Scientist: The target is an Fe-S cluster protein from the Parcubacteria group, possibly just one domain of it: MSFYREKILDHYSNPRNAGVLQDADCAHHLDNPLCGDAIDVFVKLRDNKIVDIAFQAGGCAISIAAMSMLSEKVKGMSRDAVLKLSEDDIIALLGIPLTMSRIKCGTLGLNALQSAIQKYDKQRTTKNSRS

The starting minibinder is: PLREPTFEELFEIPRRLLREHGVRISDARLRRVLAGWGGDAANPEVAIFFILDVLAAAYPRSRVPKTPKGRVAQALKLARDMEAAIERIRREQ

This is the structural model for those sequences.
């Protein structure tokens, strides 16, 4: 319990991969105007894998910390594996008991990441579909 | 069985404590942050994260630290007082 609380505070205070990627292959912005949460996610892909990731977030402490942990988890993962991640993976990263409203806050970054990859796949598929 | 604070008690406790610590935030903004937290605001394991969200909502109108580390330091002080106030409510029969 204090371990997970300290881990969340560390990721809030020292978010990993915070910033932008100038050479990102895909990016996506999501916000929730009801809560004031917002996130930008930037992804570099190579050989169907996440080789670099950055994010900028404003909003709740849980969303920032969750995205910081998620950004470390997804480096080196295949895009297909990232697209299969769910709320259960966010619950596991956070490790503390929270209501679903807080878990939903923690999934904003996952949704943005998956949307960025899906948008990239759609653009690539449309461009290459004439073979 | 311990009593749980009502939503209005969960609003009034941080409202008073923030004023005592010199943090200004409108009632409407505090209620919005609290509504997103619900009963989790009363959970001593996570109350500091609720307080961090309140401090973020008070910035820049109030003298809240700009940096996350500064906000954590201020939130630790507020969270201790909030935990004590909630514990007193829970022990009332």
């Amino acid at each position: 319990m204090s371990f997970y609380r300290e881990k969340i505070l560390d990721h809030y205070s020292n978010p990993r991969n915070a910033g932008v990627l100038q050479d990102a292959d895909c990016a996506h912005h999501l916000d929730n105007p009801l809560c004031g949460d917002a996130i930008d996610v930037f992804v570099k892909l190579r050989d169907n894998k996440i080789v670099d990731i950055a994010f900028q977030a404003g909003g709740c402490a849980i969303s920032i910390a969750a995205m910081s942990m998620l950004s470390e988890k997804v480096k080196g993962m295949s895009r297909d594996a990232v697209l299969k991640l769910s709320e259960d993976d966010i619950i596991a990263l956070l490790g503390i008991p929270l209501t679903m409203s807080r878990i939903k806050c923690g999934t904003l970054g996952l949704n943005a990441l998956q949307s960025a990859i899906q948008k990239y796949d759609k653009q690539r598929t449309t461009k290459n579909s004439r073979s | 069985p311990l009593r749980e604070p009502t939503f209005e008690e969960l609003f009034e406790i941080p409202r008073r404590l923030l004023r005592e610590h010199g943090v200004r935030i409108s009632d409407a903004r505090l209620r919005r942050v609290l509504a997103g937290w619900g009963g989790d605001a009363a959970n001593p394991e996570v109350a500091i994260f609720f307080i961090l969200d309140v401090l973020a909502a008070a910035y820049p109108r109030s003298r809240v630290p700009k940096t996350p580390k500064g906000r954590v330091a201020q939130a630790l002080k507020l969270a201790r007082d909030m935990e004590a106030a909630i514990e007193r409510i829970r022990r009332e029969q």

Colleague: Every structure and outcome here is computed, so each verdict comes from a prediction rather than an experiment.

Scientist: The first variant is I48M, F49I and R71G. Binder I48 rests on target L9, F49 on R5, I8, L9, I62 and I96, and R71 grazes Y12. Would you estimate that it strengthens, weakens or preserves binding?

Colleague: Weakens it greatly, by this estimate, so the start remains our reference. M48 adds target R5, but I49 keeps only I8 and I62, and G71 loses touch. Isoleucine probably cannot fill this largely hydrophobic patch as a ring does.

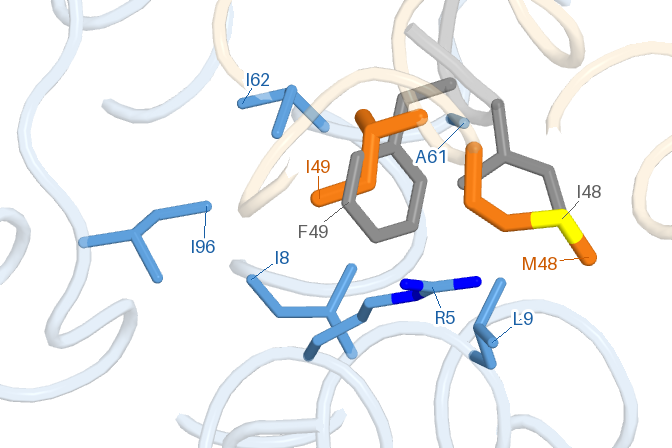
F49I and I48M by target R5, I8, L9, I62 and I96, with old side chains gray, new ones orange and target residues blue. Only one of the repeated predictions is pictured each time, with dashes for its possible hydrogen bonds; a bond that most other predictions lack is treated as absent in the text.

Scientist: Binder W37 lies against target R102, and E45 against M1. Weaker or stronger with W37Y and E45D?

Colleague: Stronger, as predicted, and this becomes the reference. Y37 keeps an aromatic ring against target R102, while D45 only skims S2, R5 and I96. Some neighboring contacts disappear, so the contacts don't explain the gain.

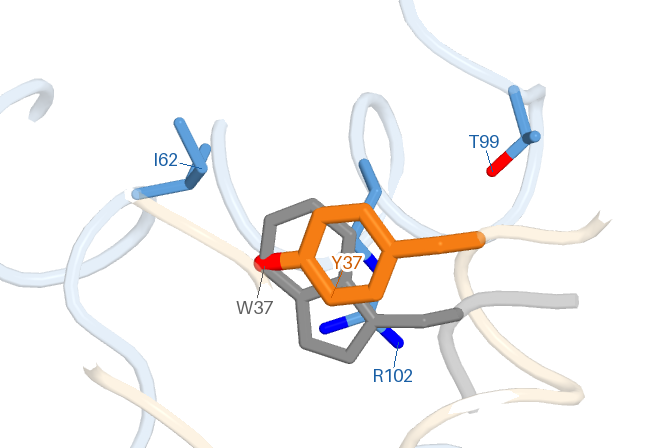
W37Y near target I62, T99 and R102.

Scientist: Binder P44 makes a backbone hydrogen bond to target R5, F49 fills its patch, and D53 touches C60, hydrogen-bonds to A61's backbone and forms a salt bridge with R102. Is binding lower or higher after P44V, F49M and D53Q?

Colleague: Far lower in the prediction, which finds no reliable placement for the binder. Giving up a rigid proline, a ring and a charge together may be too much.

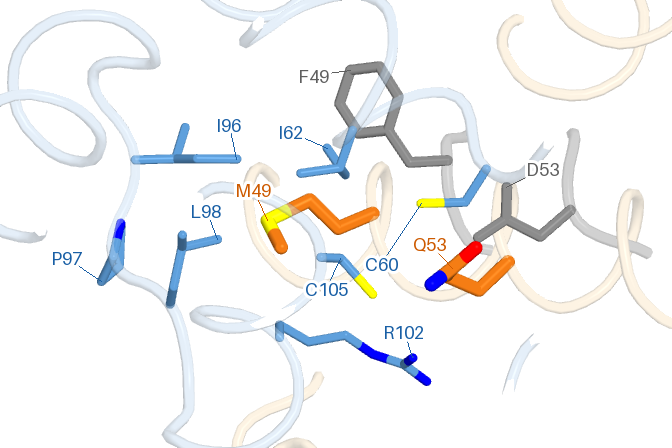
F49M and D53Q near target C60, I62, I96 and R102.

Scientist: Binder I48 now touches target R5 and L9, while A56 has no lasting contact. What do I48V and A56R do to the interaction?

Colleague: They tighten it in the model, giving a new reference. V48 keeps both partners. R56 forms a salt bridge with target D37, lies against G59 and hydrogen-bonds to its backbone. That long, positive side chain plausibly outweighs binder D53's lost bond to A61, though neither mutation appears alone.

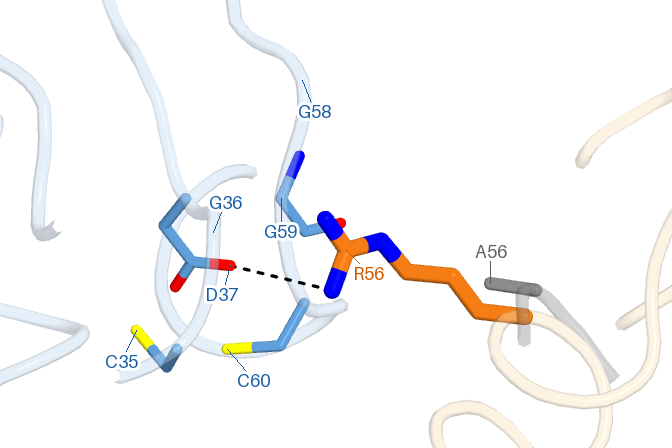
A56R beside target D37, G58, G59 and C60.

Scientist: In the reference, binder G36 makes backbone hydrogen bonds to target T99 and S101, and D45 touches S2. What is your estimate for G36Y with D45Q?

Colleague: Much weaker binding, by this estimate. Y36 leans on target C35, S101 and R102 and keeps the S101 bond, but loses the one to T99. Q45 makes only glancing contact. Bulk at 36 may hinder the backbone's close approach.

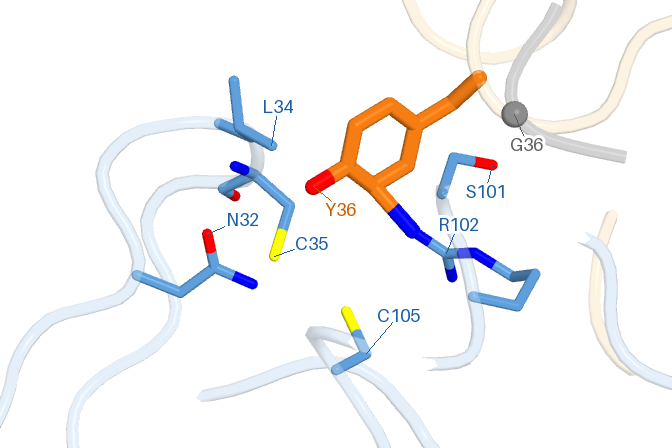
G36Y among target C35, S101 and R102.

Scientist: Weaker or stronger with F49Y and R56D? Binder F49 covers target R5, I8, L9, I62 and I96, and R56 holds D37 and G59.

Colleague: Weaker, the model says, and the binder shifts. Y49 lets go of target R5 and L9, while D56 hydrogen-bonds to Y12 in place of the arginine's partners. An acid cannot pair with target D37, which probably contributes.

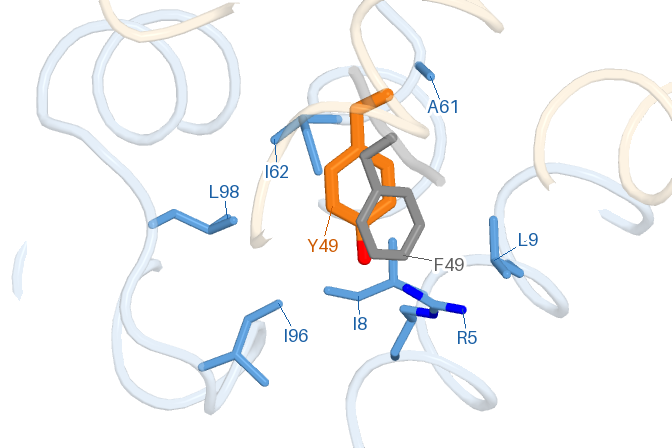
F49Y amid target R5, I8, L9, I62 and I96.

Scientist: Binder V48 sits on target R5 and L9, and R71 brushes Y12. Is binding lower or higher after V48A and R71M?

Colleague: Predicted binding is much lower. M71 still brushes target Y12, but A48 loses L9 and hardly reaches R5, and binder R56's salt bridge goes too. Alanine seems too small to support this part of the interface.

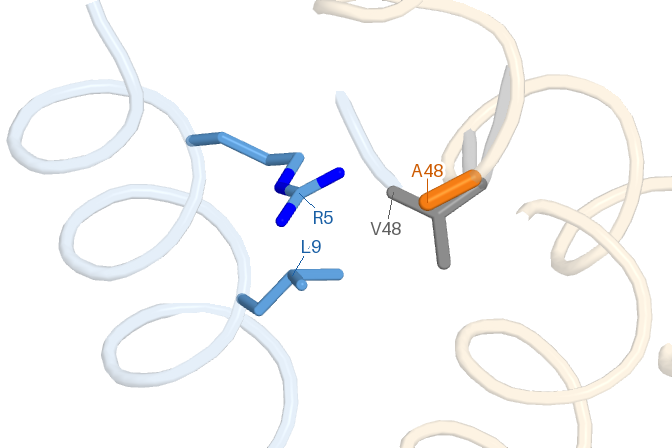
V48A opposite target R5 and L9.

Scientist: Say what P44A, F49Y and D53P do. Binder P44 just grazes target R5, F49 occupies its usual patch, and D53 pairs with R102.

Colleague: They sharply loosen the predicted interaction, leaving no trustworthy bound arrangement. Proline at 53 removes the charge and may disrupt the binder's third helix, though the other mutations could share the blame.

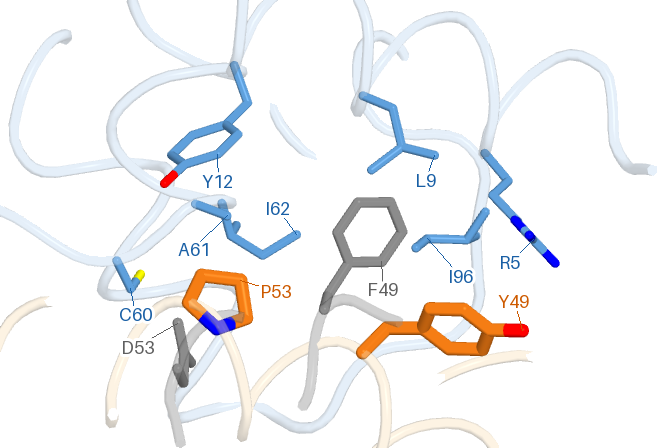
F49Y and D53P, with the variant overlaid on the earlier design's pose, near target L9, Y12, C60, A61 and I62.

Scientist: Binder D40 skims target P97, L98 and T99, D45 touches S2, and K69 skims S13 and N14. Do D40M, D45S and K69E strengthen, weaken or preserve binding?

Colleague: They preserve it, by this estimate, and the reference stays. M40 settles on target P97, while S45 and E69 make only faint contact. These peripheral positions appear tolerant, even of a charge reversal at 69.

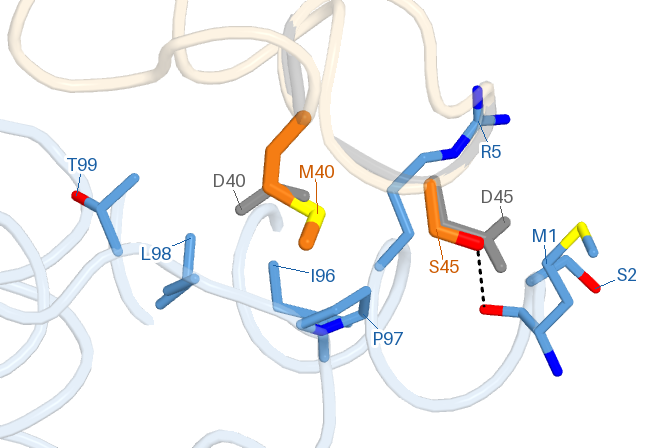
D45S and D40M near target S2, R5, P97 and T99.

Scientist: Binder R56 engages target D37 and G59, and P68 rests on Y12 and S13. Weaker or stronger with R56N and P68S?

Colleague: Far weaker in the model. N56 trades the arginine's contacts for a hydrogen bond to target Y12, and S68 has no stable partner. Losing both the charge pair and the proline's packing probably accounts for it.

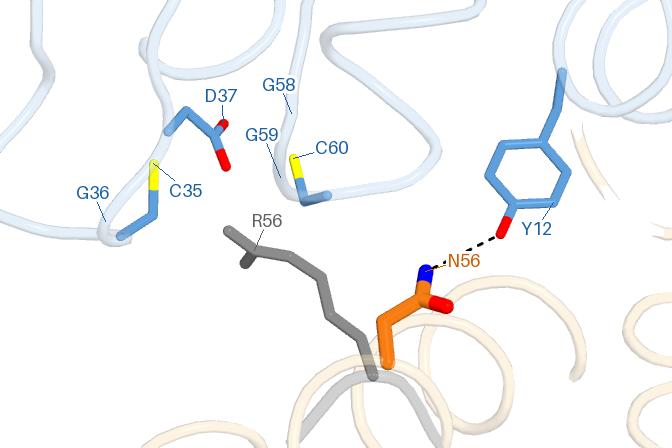
R56N near target Y12, D37 and G59.

Scientist: In a binder loop, G38 lightly touches target T99, and N43 lightly touches P97. Is binding lower or higher after G38S and N43L?

Colleague: Lower, as computed. S38 remains marginal, L43 packs against target P97, and binder R71 gains a hydrogen bond to Y12. Those contacts don't explain the decline; perhaps the loop prefers the backbone shapes that glycine and asparagine allow.

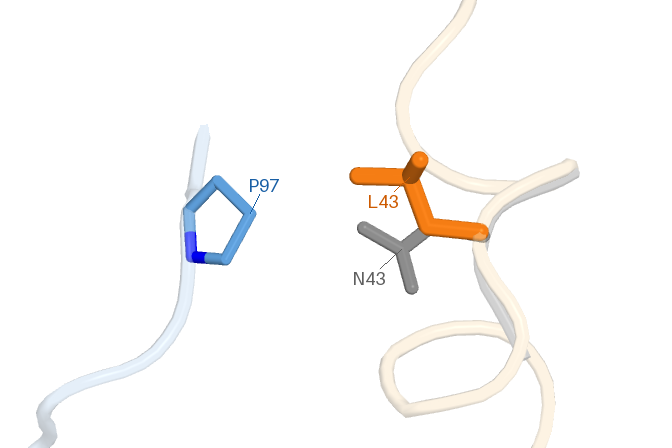
N43L beside target P97.

Scientist: What do G36M, F49Y and K69Q do? Binder G36 bonds through its backbone to target T99 and S101, F49 fills its patch, and K69 grazes S13 and N14.

Colleague: They loosen the modelled interaction greatly. Y49 keeps all the phenylalanine's partners and hydrogen-bonds to target R5's backbone, and Q69 bonds to S13 and N14. But M36 swaps its backbone bonds for packing on C35 and R102, again suggesting that bulk there is costly.

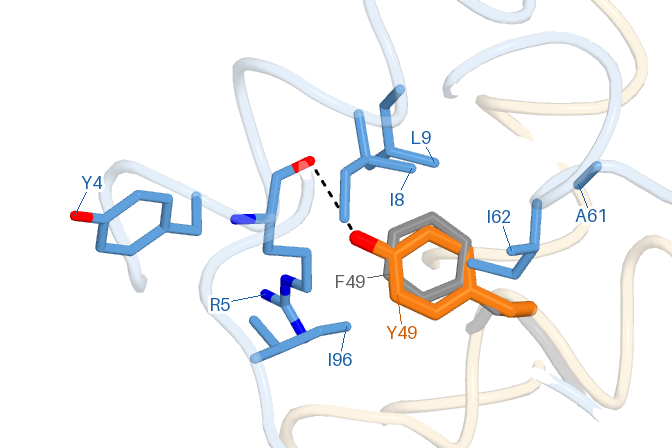
F49Y surrounded by target R5, I8, L9, I62 and I96.

Scientist: Binder D40 skims target P97 through T99, while V64 and I89 have no regular contact. Your estimate for D40N, V64A and I89V?

Colleague: Binding is preserved, by this estimate, so the reference stands. N40 rests on target P97, A64 and V89 stay clear, and binder L52 slips off A61. The small gain and loss may cancel.

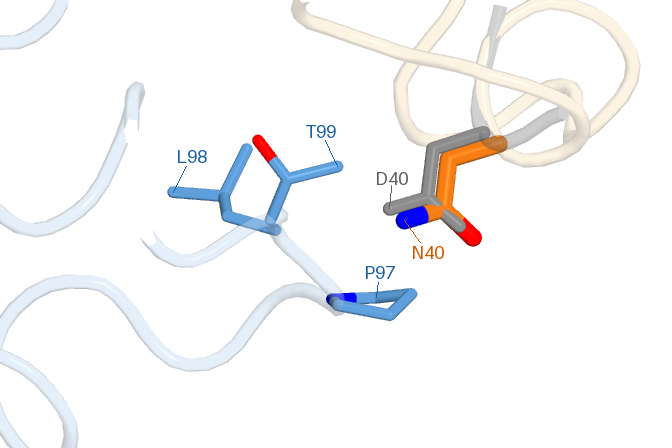
D40N alongside target P97, L98 and T99.

Scientist: Binder N43 grazes target P97, and L52 nestles against Y12 and A61. Weaker or stronger with N43W and L52F?

Colleague: Much weaker in the prediction, with no convincing docked position. Phenylalanine may crowd the space between target Y12 and A61, or tryptophan may upset the binder's loop.

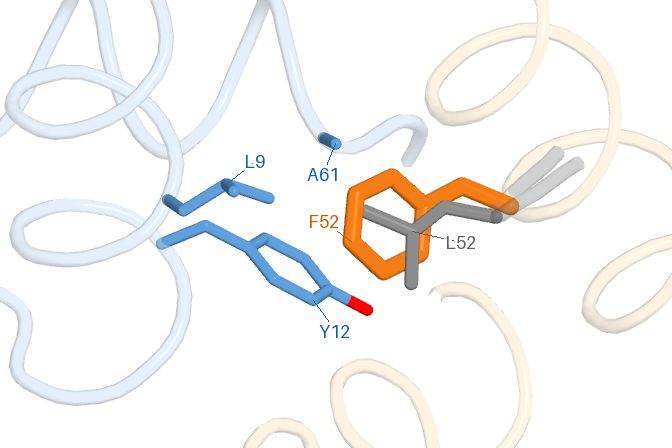
L52F near target L9, Y12 and A61.

Scientist: Binder P68 lies on target Y12 and S13, and V72 on L9 and Y12. Is binding lower or higher after P68D and V72S?

Colleague: Far lower, as modelled. D68 touches and hydrogen-bonds to target Y12, and S72 bonds to S13, but the valine's packing is gone. Polar groups seem poor substitutes for nonpolar cover over L9 and Y12.

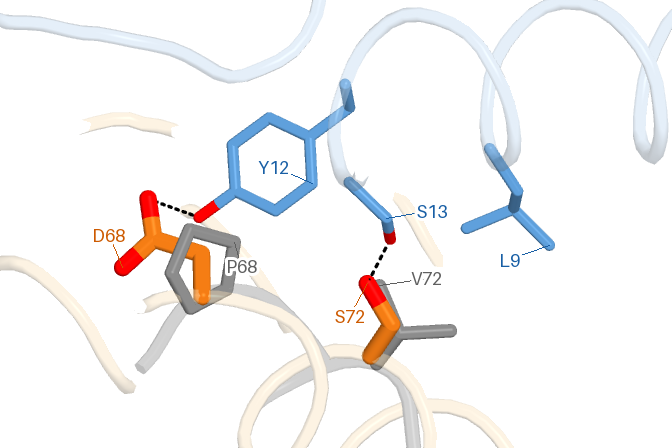
V72S and P68D facing target L9, Y12 and S13.

Scientist: Say what D45S, L52V and R56D do. Binder D45 touches target S2, L52 touches Y12 and A61, and R56 grips D37 and G59.

Colleague: They loosen the predicted interaction considerably. S45 hydrogen-bonds to target M1's backbone and V52 keeps both partners, but D56 again settles for Y12. Since S45 is tolerated in an earlier variant, the lost arginine is the likelier cause, perhaps worsened by the shorter valine.

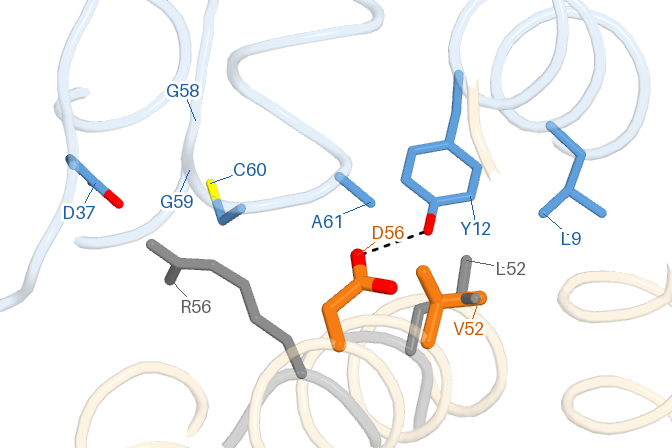
R56D and L52V near target Y12, D37, G59 and A61.

Scientist: Binder D40 skims target P97 through T99, and Y59 and E92 make no sustained contact. Do D40Q, Y59D and E92A strengthen, weaken or preserve binding?

Colleague: They strengthen it, by this estimate, making this the reference. Q40 lies on target P97 and binder L76 reaches L9, while D59 and A92 stay off the interface. The earlier variants with M40 and N40 also reach P97 without improving, so that contact alone doesn't explain the gain.

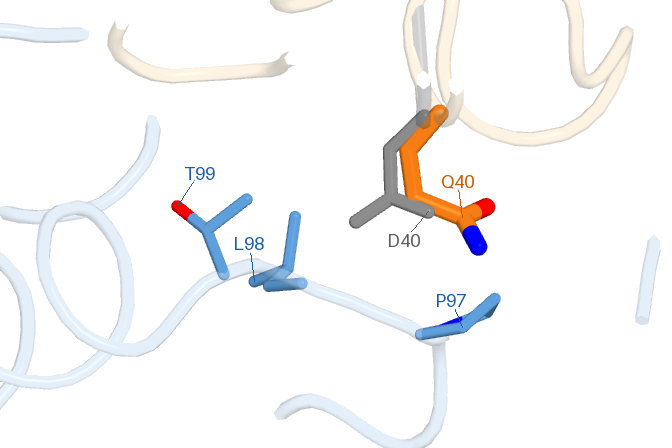
D40Q next to target P97, L98 and T99.

Scientist: Which design is best overall?

Colleague: That one, carrying W37Y, D40Q, E45D, I48V, A56R, Y59D and E92A. It is predicted to bind far better than the start, with a confidently modelled interface. Its sequence is: PLREPTFEELFEIPRRLLREHGVRISDARLRRVLAGYGGQAANPDVAVFFILDVLRAADPRSRVPKTPKGRVAQALKLARDMEAAIERIRRAQ

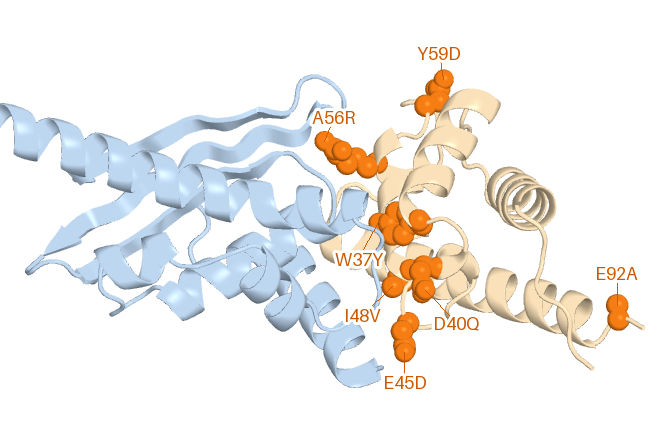
The whole final complex, with the target pale blue, the binder pale orange and side chains that differ from the start as orange spheres.

Scientist: What does this target want from a binder?

Colleague: The mutations come in groups, so individual roles are inferred, but the predictions favor a nonpolar center. Binder F49 spans target R5, I8, L9, I62 and I96, flanked by valine or isoleucine at 48 and leucine at 52. Binder P68, V72 and L76 cover the target's L9, Y12 and S13.

Around that center, they favor complementary charges, with binder R56 against target D37 and binder D53 against R102. They also favor an aromatic ring at binder 37, likewise against R102, and glycine at 36, whose backbone bonds to target T99 and S101. Binder positions 40, 45 and 69 look more forgiving.

The changes to avoid, on these predictions, are replacing binder F49, D53 or R56, adding bulk at 36 or 43, shrinking 48 to alanine, resizing L52, and making 68 or 72 polar. New hydrogen bonds do not appear to repay the loss of nonpolar packing or a salt bridge.